# Substitutions in a minibinder against a DksA/TraR zinc finger protein

Target, a DksA/TraR C4-type zinc finger domain-containing protein from Acidimicrobiia: MSALTVAKHRSNLEKLRAETEEGITALEVSYDELDPEEVASDVGAGEDEGGSEGDLTRFERDRIRARIGEERAFLELIDAAMERTKTKKWKNCTRCGEPIGDARLEALPATDLCVTCKANRGAW

Starting minibinder, 93 residues: SELRRRFRRVLQRALARVPGDAQARAFLKLAFEYFEEEVEKAKGSGKSKEELREEIKARFARDMLDPEEQEHPRYRRQMRLANILADKLIELL

Co-folded model of the target and the binder:
């Protein structure tokens, strides 16, 4: 098994970033398709209170918005990891300086912590 | 040792089920390294296989992913595969 190179690591980060951006775009489309005012204005015979459909739509839009926020925060982590590849310490934990581990970096390209520091995050 | 050889065979069978899926393969290798070490530490501990299985899986999840990440579609399948790997390694004890 060959060691993880910086070129391979950058490629993994680029792929992860593209997948994350694609996911955000799909979520934004879903968010836009759930416009409460469009749903409320789409009435047939007799007034259907868009309130019930509008309430469910707002609930779903809020969930999608929250997910978009999480994905955008993840893009920031990916970009920070890309910046770290410009240094000689891209394989090292930013908390303790020990190696993160090739397997961990391959599985979780955006991580900046070794398993020990990740496990103890709340304690420091 | 024979146990380590059997462990490796379990890993190879797991990897054979996800050919061409680089993310799943990377995650399985990460999980294997973690579980192999944890199982070795647990030899002679007196804990039942059921206790070890649940403890090791829970600890792996906490050490690798934040709670919200554990449910994220990006990791859901990989975590399921890792849990199956843990079960199979514990069965060899």
């Amino acid at each position: 098994m060959s060691a993880l190179t910086v070129a391979k690591h950058r490629s993994n980060l680029e792929k992860l970033r593209a997948e994350t951006e694609e996911g955000i775009t799909a979520l934004e489309v879903s968010y836009d398709e759930l416009d409460p005012e469009e749903v409320a204005s789409d009435v047939g015979a007799g007034e259907d209170e868009g309130g019930s459909e509008g309430d469910l739509t707002r609930f779903e839009r809020d969930r999608i918005r929250a997910r978009i926020g999480e994905e955008r925060a993840f893009l920031e982590l990916i970009d920070a990891a890309m910046e770290r590849t410009k240094t000689k310490k891209w394989k090292n934990c930013t908390r303790c300086g020990e190696p993160i581990g090739d397997a961990r970096l391959e599985a979780l390209p955006a991580t900046d912590l070794c398993v020990t520091c990740k496990a103890n995050r709340g304690a420091w | 040792s024979e146990l380590r050889r059997r462990f490796r065979r379990v890993l190879q069978r797991a990897l054979a089920r996800v050919p061409g899926d680089a993310q799943a393969r990377a995650f399985l290798k990460l999980a294997f390294e973690y579980f192999e070490e944890e199982v070795e530490k647990a030899k002679g501990s007196g804990k039942s296989k059921e206790e070890l299985r649940e403890e090791i899986k829970a600890r792996f999840a906490r050490d690798m992913l934040d709670p919200e990440e554990q449910e994220h579609p990006r990791y859901r399948r990989q975590m399921r595969l890792a849990n199956i790997l843990a079960d199979k390694l514990i069965e060899l004890l």

The starting binder lay against a hydrophobic patch formed by target Phe74, Ala107, Leu108 and Val115, with salt bridges to target Glu71, Lys118 and Arg121. All structures and binding outcomes here were predictions, with no experimental measurements behind them. Every substitution was in the binder, and each variant was made from, and compared with, the best design so far.

## Variant 1: Pro73 to Val, Tyr75 to Val

Pro73 grazed target Arg67, and Tyr75 rested on target Leu108. With valine at both positions, computed binding went down, and the starting design stayed. The binder shifted, Val75 had no steady contact, and binder Arg74 lost target Glu71 and Phe74. Lost packing may have outweighed the contacts gained elsewhere.

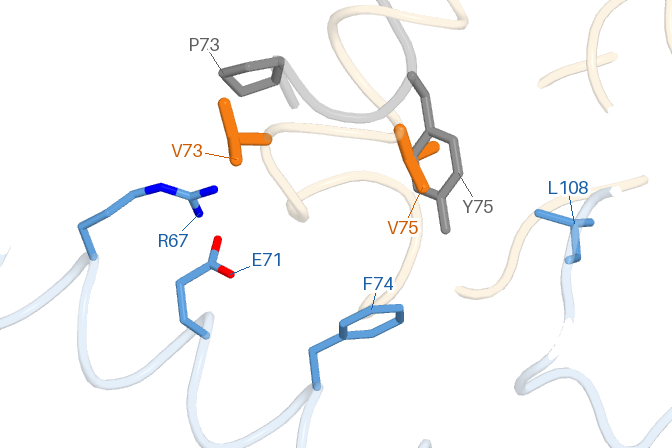
Pro73 to Val and Tyr75 to Val near target Arg67, Glu71, Phe74 and Leu108, with old side chains gray, new ones orange and target residues blue. The close-ups each come from a single predicted structure, whose polar contacts are dashed; the text goes by what most predictions agree on, which may be fewer bonds.

## Variant 2: Leu30 to Tyr, Arg53 to Lys

Leu30, in helix 2, lay against target Ala103, Arg104 and Ala107; Arg53 had no steady target contact. The pair was predicted to strengthen binding and was carried forward. Tyr30 kept the packing and added a hydrogen bond to target Arg104, while Lys53 stayed off the interface. Tyrosine's combination of ring and hydroxyl was the likelier cause, though it was not tested alone.

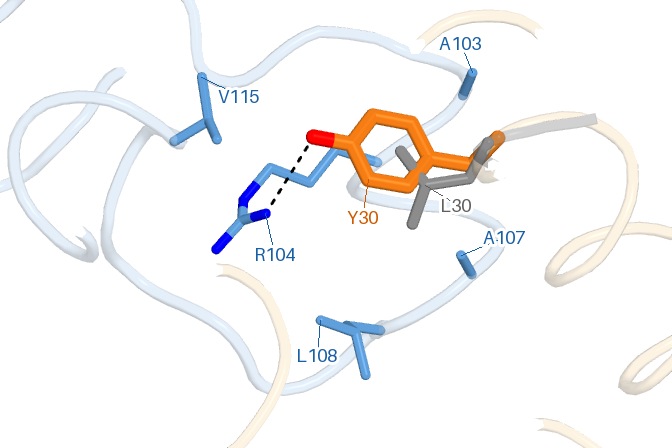
Leu30 to Tyr beside target Ala103, Arg104 and Ala107.

## Variant 3: Ala26 to Lys, Arg74 to Leu

Ala26 touched target Glu106, while Arg74 paired with target Glu71 and leaned on target Phe74. Computed binding fell, and neither substitution was kept. Lys26 formed a salt bridge with target Glu106 but approached target Lys8, and Leu74 merely touched target Glu19. Repulsion between the lysines or loss of arginine's charge could have been responsible.

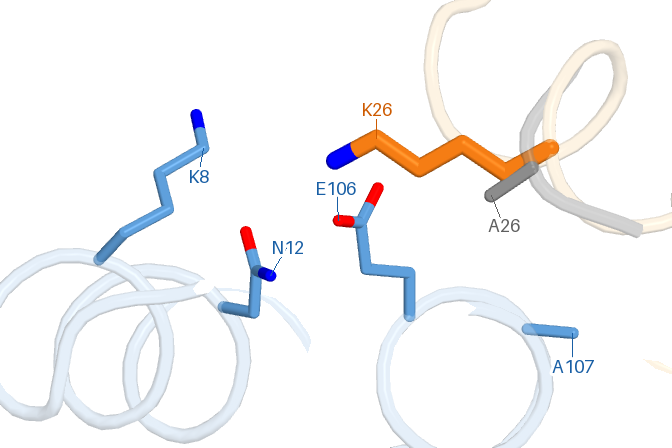
Ala26 to Lys near target Lys8 and Glu106.

## Variant 4: Met64 to His

Met64, at the end of helix 3, lay against target Leu108. Histidine raised computed binding and was retained. The binder repositioned, with His64 against target Val115 and making a backbone hydrogen bond to target Arg104. Binder Arg62 and Leu65 gained backbone hydrogen bonds to target Lys118, suggesting that the whole segment was better seated.

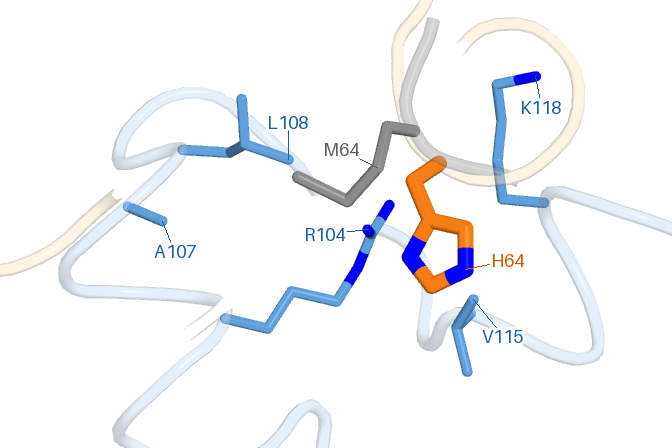
Met64 to His among target Arg104, Leu108, Val115 and Lys118.

## Variant 5: His64 to Tyr, His72 to Asn

His64 contacted target Arg104 and Val115; His72, in a loop, hydrogen-bonded to target Thr20 and touched target Phe74. Predicted binding weakened sharply, and the variant was dropped. Tyr64 preserved its predecessor's contacts, while Asn72 bonded to target Glu71 instead. Binder positions 69 and 72 both left target Phe74, which may have contributed, as may tyrosine's extra bulk.

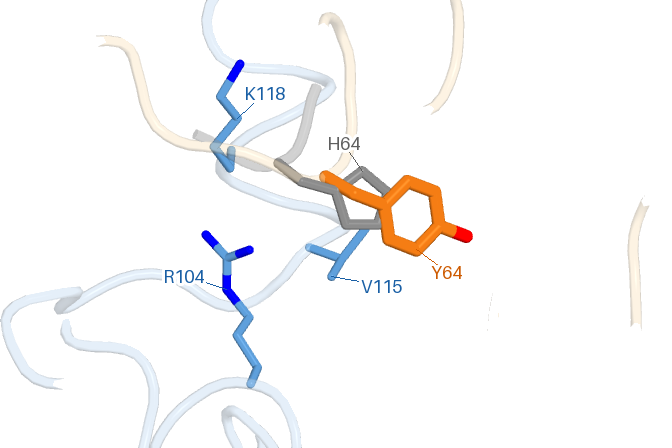
His64 to Tyr with target Arg104, Val115 and Lys118.

## Variant 6: Asp66 to Glu, Glu71 to Ala

Loop residue Asp66 touched target Lys118 and formed a salt bridge with target Arg121; binder Glu71 brushed target Arg67 and Glu71. Computed binding went up, making this the best design so far. Glu66 kept both interactions despite nearing target Asp112, Ala71 remained peripheral, and binder Tyr75 gained target Phe74. Longer reach at 66 or less repulsion at 71 might have helped.

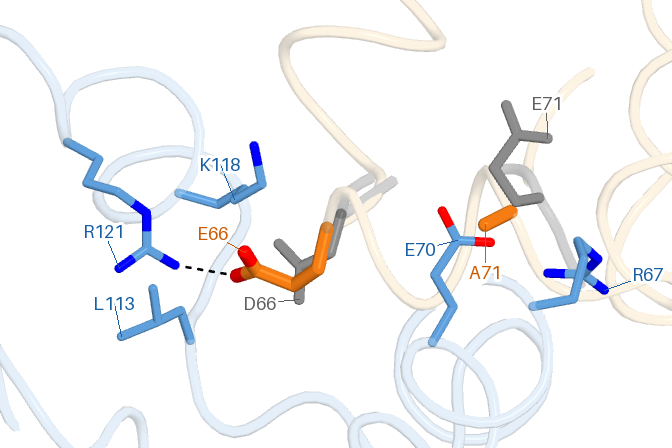
Asp66 to Glu and Glu71 to Ala with target Arg67, Glu70, Lys118 and Arg121.

## Variant 7: Leu65 to Asp

Leu65, in the loop after helix 3, nestled against target Leu108 and made a backbone hydrogen bond to target Lys118. Aspartate was predicted to weaken binding greatly and was rejected. The binder could no longer be placed reliably, plausibly because a carboxylate is costly to bury against a leucine.

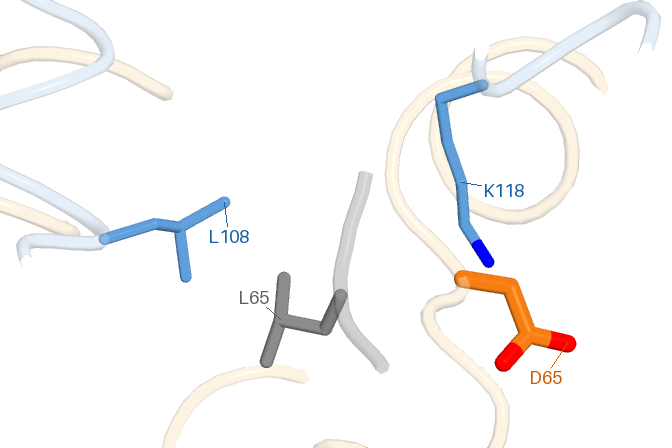
Leu65 to Asp with target Leu108 and Lys118.

## Variant 8: Glu69 to Asp, Tyr75 to Phe

Glu69, in helix 4, touched target Phe74; Tyr75, in helix 5, spanned target Leu16, Phe74 and Leu108. The pair lowered computed binding and was set aside. Asp69 moved onto target Leu108, and Phe75 kept only target Phe74. Trading aromatic cover of the leucines for a nearby charge was a possible cause.

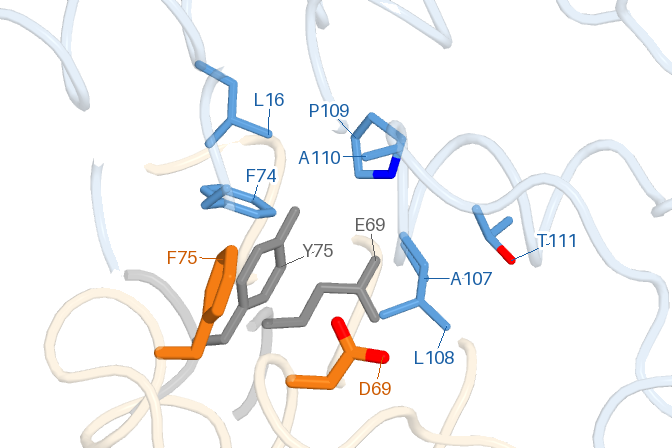
Glu69 to Asp and Tyr75 to Phe near target Leu16, Phe74 and Leu108.

## Variant 9: Gln23 to Ile, Tyr75 to Leu

Gln23 skimmed target Asn12, Lys15 and Leu16, and Tyr75 covered target Leu16, Phe74 and Leu108. Computed binding was essentially unchanged, so the pair was not adopted. Ile23 settled onto target Asn12 and Leu16, while Leu75 scarcely reached target Leu108. Gain and loss may have cancelled.

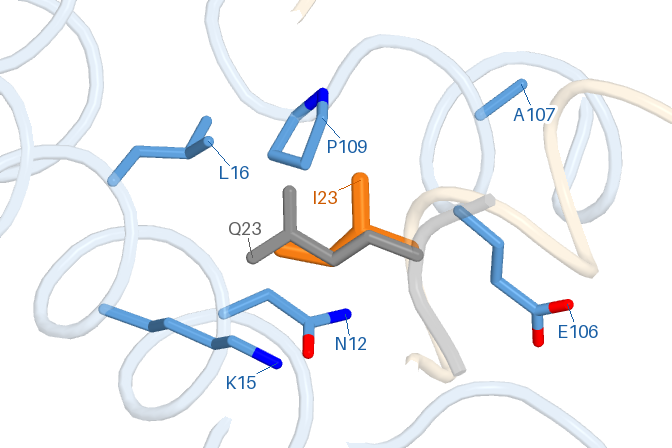
Gln23 to Ile beside target Asn12, Lys15 and Leu16.

## Variant 10: Asp63 to Gln

Asp63, in helix 3, sat against target Ala119. Glutamine left predicted binding about level and was not kept. It made the same contact, suggesting that the charge mattered little.

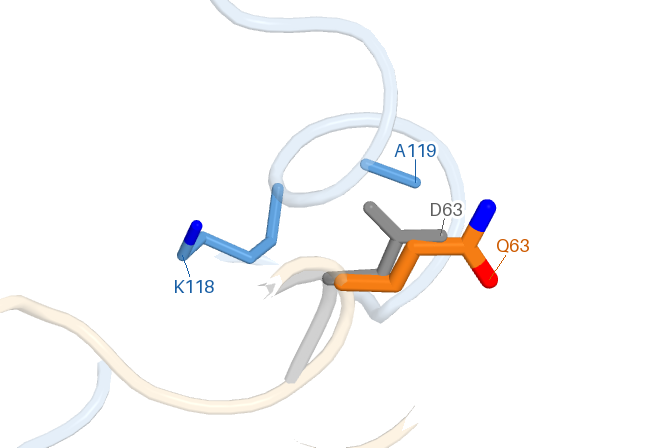
Asp63 to Gln near target Lys118 and Ala119.

## Variant 11: Tyr30 to Leu, Ala71 to His

Tyr30 covered target Ala103, Arg104 and Ala107 and hydrogen-bonded to the arginine; Ala71 grazed target Glu70 and Glu71. Computed binding dropped steeply, and the variant was discarded. Leu30 kept the packing without the bond, and His71 found no steady partner. The binder shifted, losing the bond from its His64 to target Arg104 as well. A looser hold on that arginine was a likely contributor.

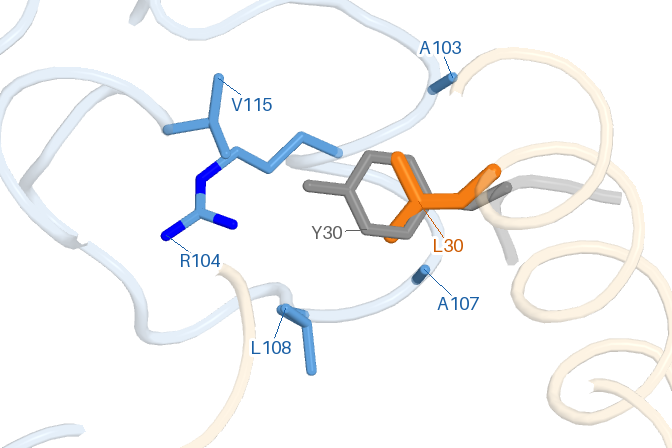
Tyr30 to Leu beside target Ala103, Arg104 and Ala107.

## Variant 12: Asp63 to Glu, His64 to Asn

Asp63 touched target Ala119, and His64 engaged target Arg104 and Val115. These substitutions were predicted to weaken binding and were left behind. Glu63 kept its contact; Asn64 bonded to target Arg104 but lost target Val115, and binder Leu65 left target Leu108. Asparagine perhaps supplied histidine's polarity without enough packing surface.

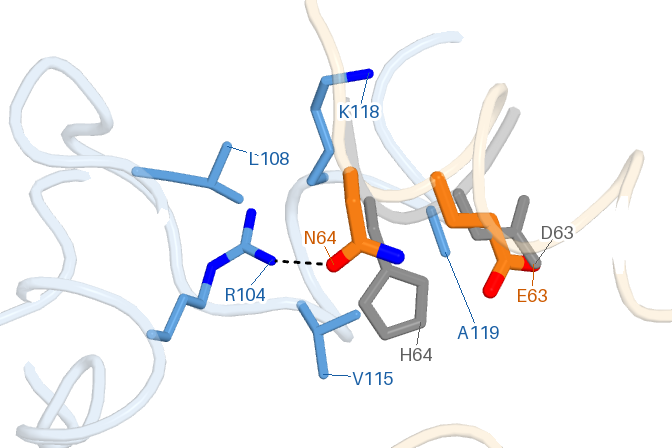
Asp63 to Glu and His64 to Asn with target Arg104, Val115 and Ala119.

## Variant 13: Lys29 to Pro, Tyr30 to Phe

Lys29 brushed target Met1, and Tyr30 bonded to target Arg104 while covering target Ala103 and Ala107. A large fall in computed binding ruled the pair out. Pro29 had no steady contact, and Phe30 lay on target Arg104, Ala107 and Leu108 without a hydrogen bond. The missing hydroxyl, proline's disruption of helix 2, or both could explain the fall.

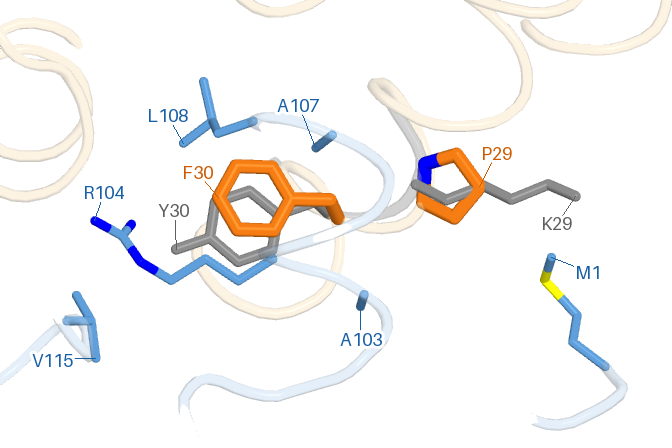
Lys29 to Pro and Tyr30 to Phe with target Met1, Arg104, Ala107 and Leu108.

## Variant 14: His72 to Ser

His72 bonded to target Thr20 and rested against it and target Phe74. Computed binding held about steady, and histidine stayed. Ser72 retained only target Phe74, so the threonine contact appeared dispensable, although new contacts from binder Glu66 and Tyr75 may have compensated.

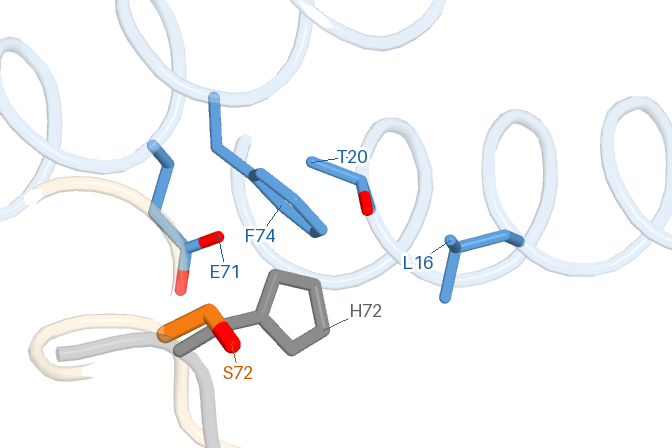
His72 to Ser near target Thr20 and Phe74.

## Variant 15: Lys29 to Tyr, Pro73 to Ser

Lys29 lightly touched target Met1, as Pro73 did target Arg67 and Glu71. Predicted binding hardly moved, and the best design so far stood. Tyr29 had no lasting contact, Ser73 made a backbone hydrogen bond to target Glu71, and binder Arg76 paired with target Glu70. These polar contacts may have gained little over interactions with water.

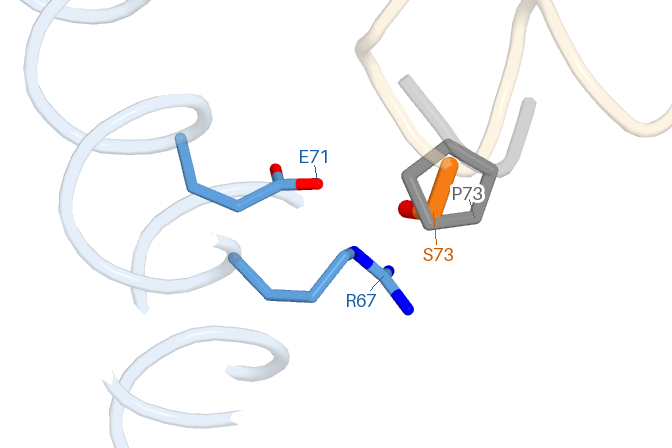
Pro73 to Ser beside target Arg67 and Glu71.

## Variant 16: Tyr30 to Phe, Leu65 to Val

Tyr30 engaged target Ala103, Arg104 and Ala107, and Leu65 bridged target Leu108 and Lys118. Computed binding went far down, and both substitutions were dropped. No dependable binding arrangement emerged. Removing the hydroxyl while shortening the leucine may have loosened neighbouring anchors together.

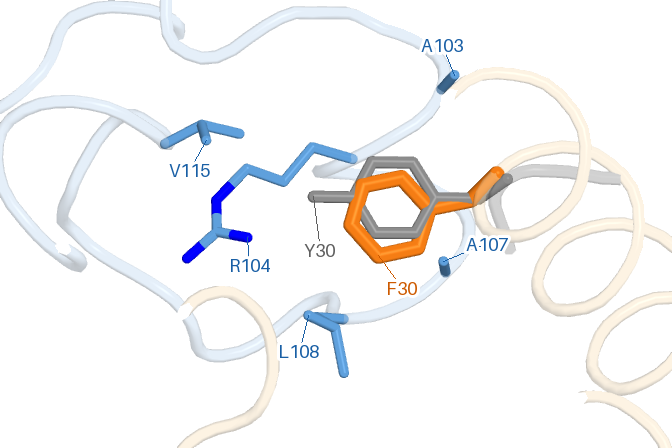
Tyr30 to Phe with target Ala103, Arg104 and Ala107.

## Variant 17: Leu65 to Ala, Glu69 to Gly

Leu65 contacted target Leu108 and Lys118, and Glu69 lay on target Phe74. The pair was predicted to weaken binding severely and was rejected. Neither new residue held a steady contact; binder Arg62 also lost its bond to target Lys118, and binder His64 left target Val115. The small replacements probably stripped away packing, and glycine may have destabilized helix 4.

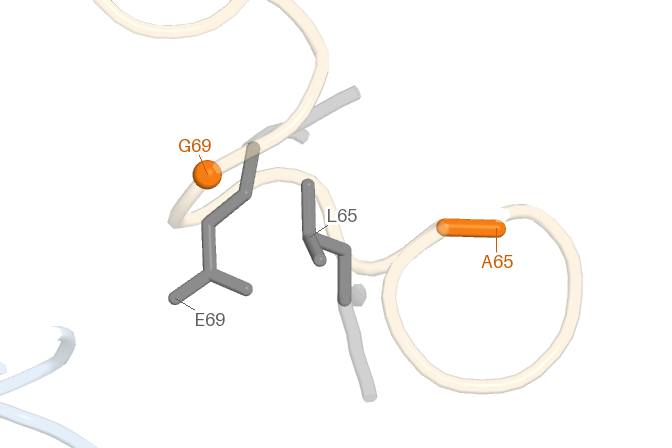
Leu65 to Ala and Glu69 to Gly, with the old binder overlaid on the new pose.

## The resulting design

Variant 6 was the best overall, with far stronger predicted binding than the start. It carried Leu30 to Tyr, Arg53 to Lys, Met64 to His, Asp66 to Glu and Glu71 to Ala, and its interface was modelled with confidence.

Final sequence: SELRRRFRRVLQRALARVPGDAQARAFLKYAFEYFEEEVEKAKGSGKSKEELKEEIKARFARDHLEPEEQAHPRYRRQMRLANILADKLIELL

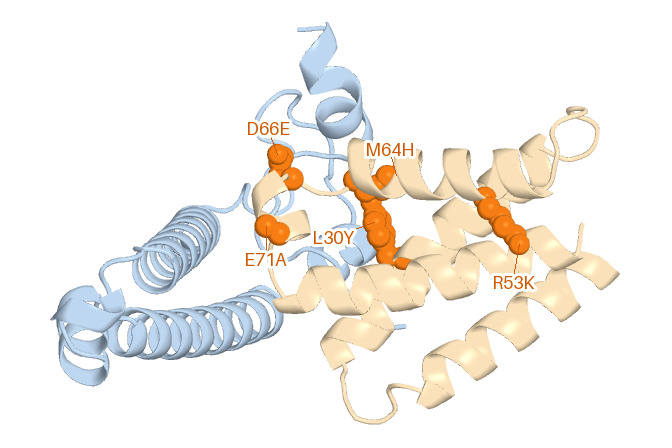
The final complex, with the target pale blue, the binder pale orange and side chains that differ from the start as orange spheres.

## What this target wants from a binder

The predictions favored hydrophobic packing combined with hydrogen bonds to target Arg104 and Lys118. That meant tyrosine at binder position 30, offering both ring and hydroxyl; histidine at 64, against target Val115; and leucine at 65, covering target Leu108. The favored design also had an acid at 66 facing target Arg121, arginine at 74 facing target Glu19, and binder Glu68, Glu69, His72 and Tyr75 around target Phe74, though most of these were not tested singly.

Binder position 63 tolerated glutamine, and 72 tolerated serine. The predictions disfavored aspartate at 65 and, in paired substitutions, smaller residues at 65 or 69, loss of the hydroxyl at 30, tyrosine or asparagine at 64, proline in helix 2, and a lysine near target Lys8.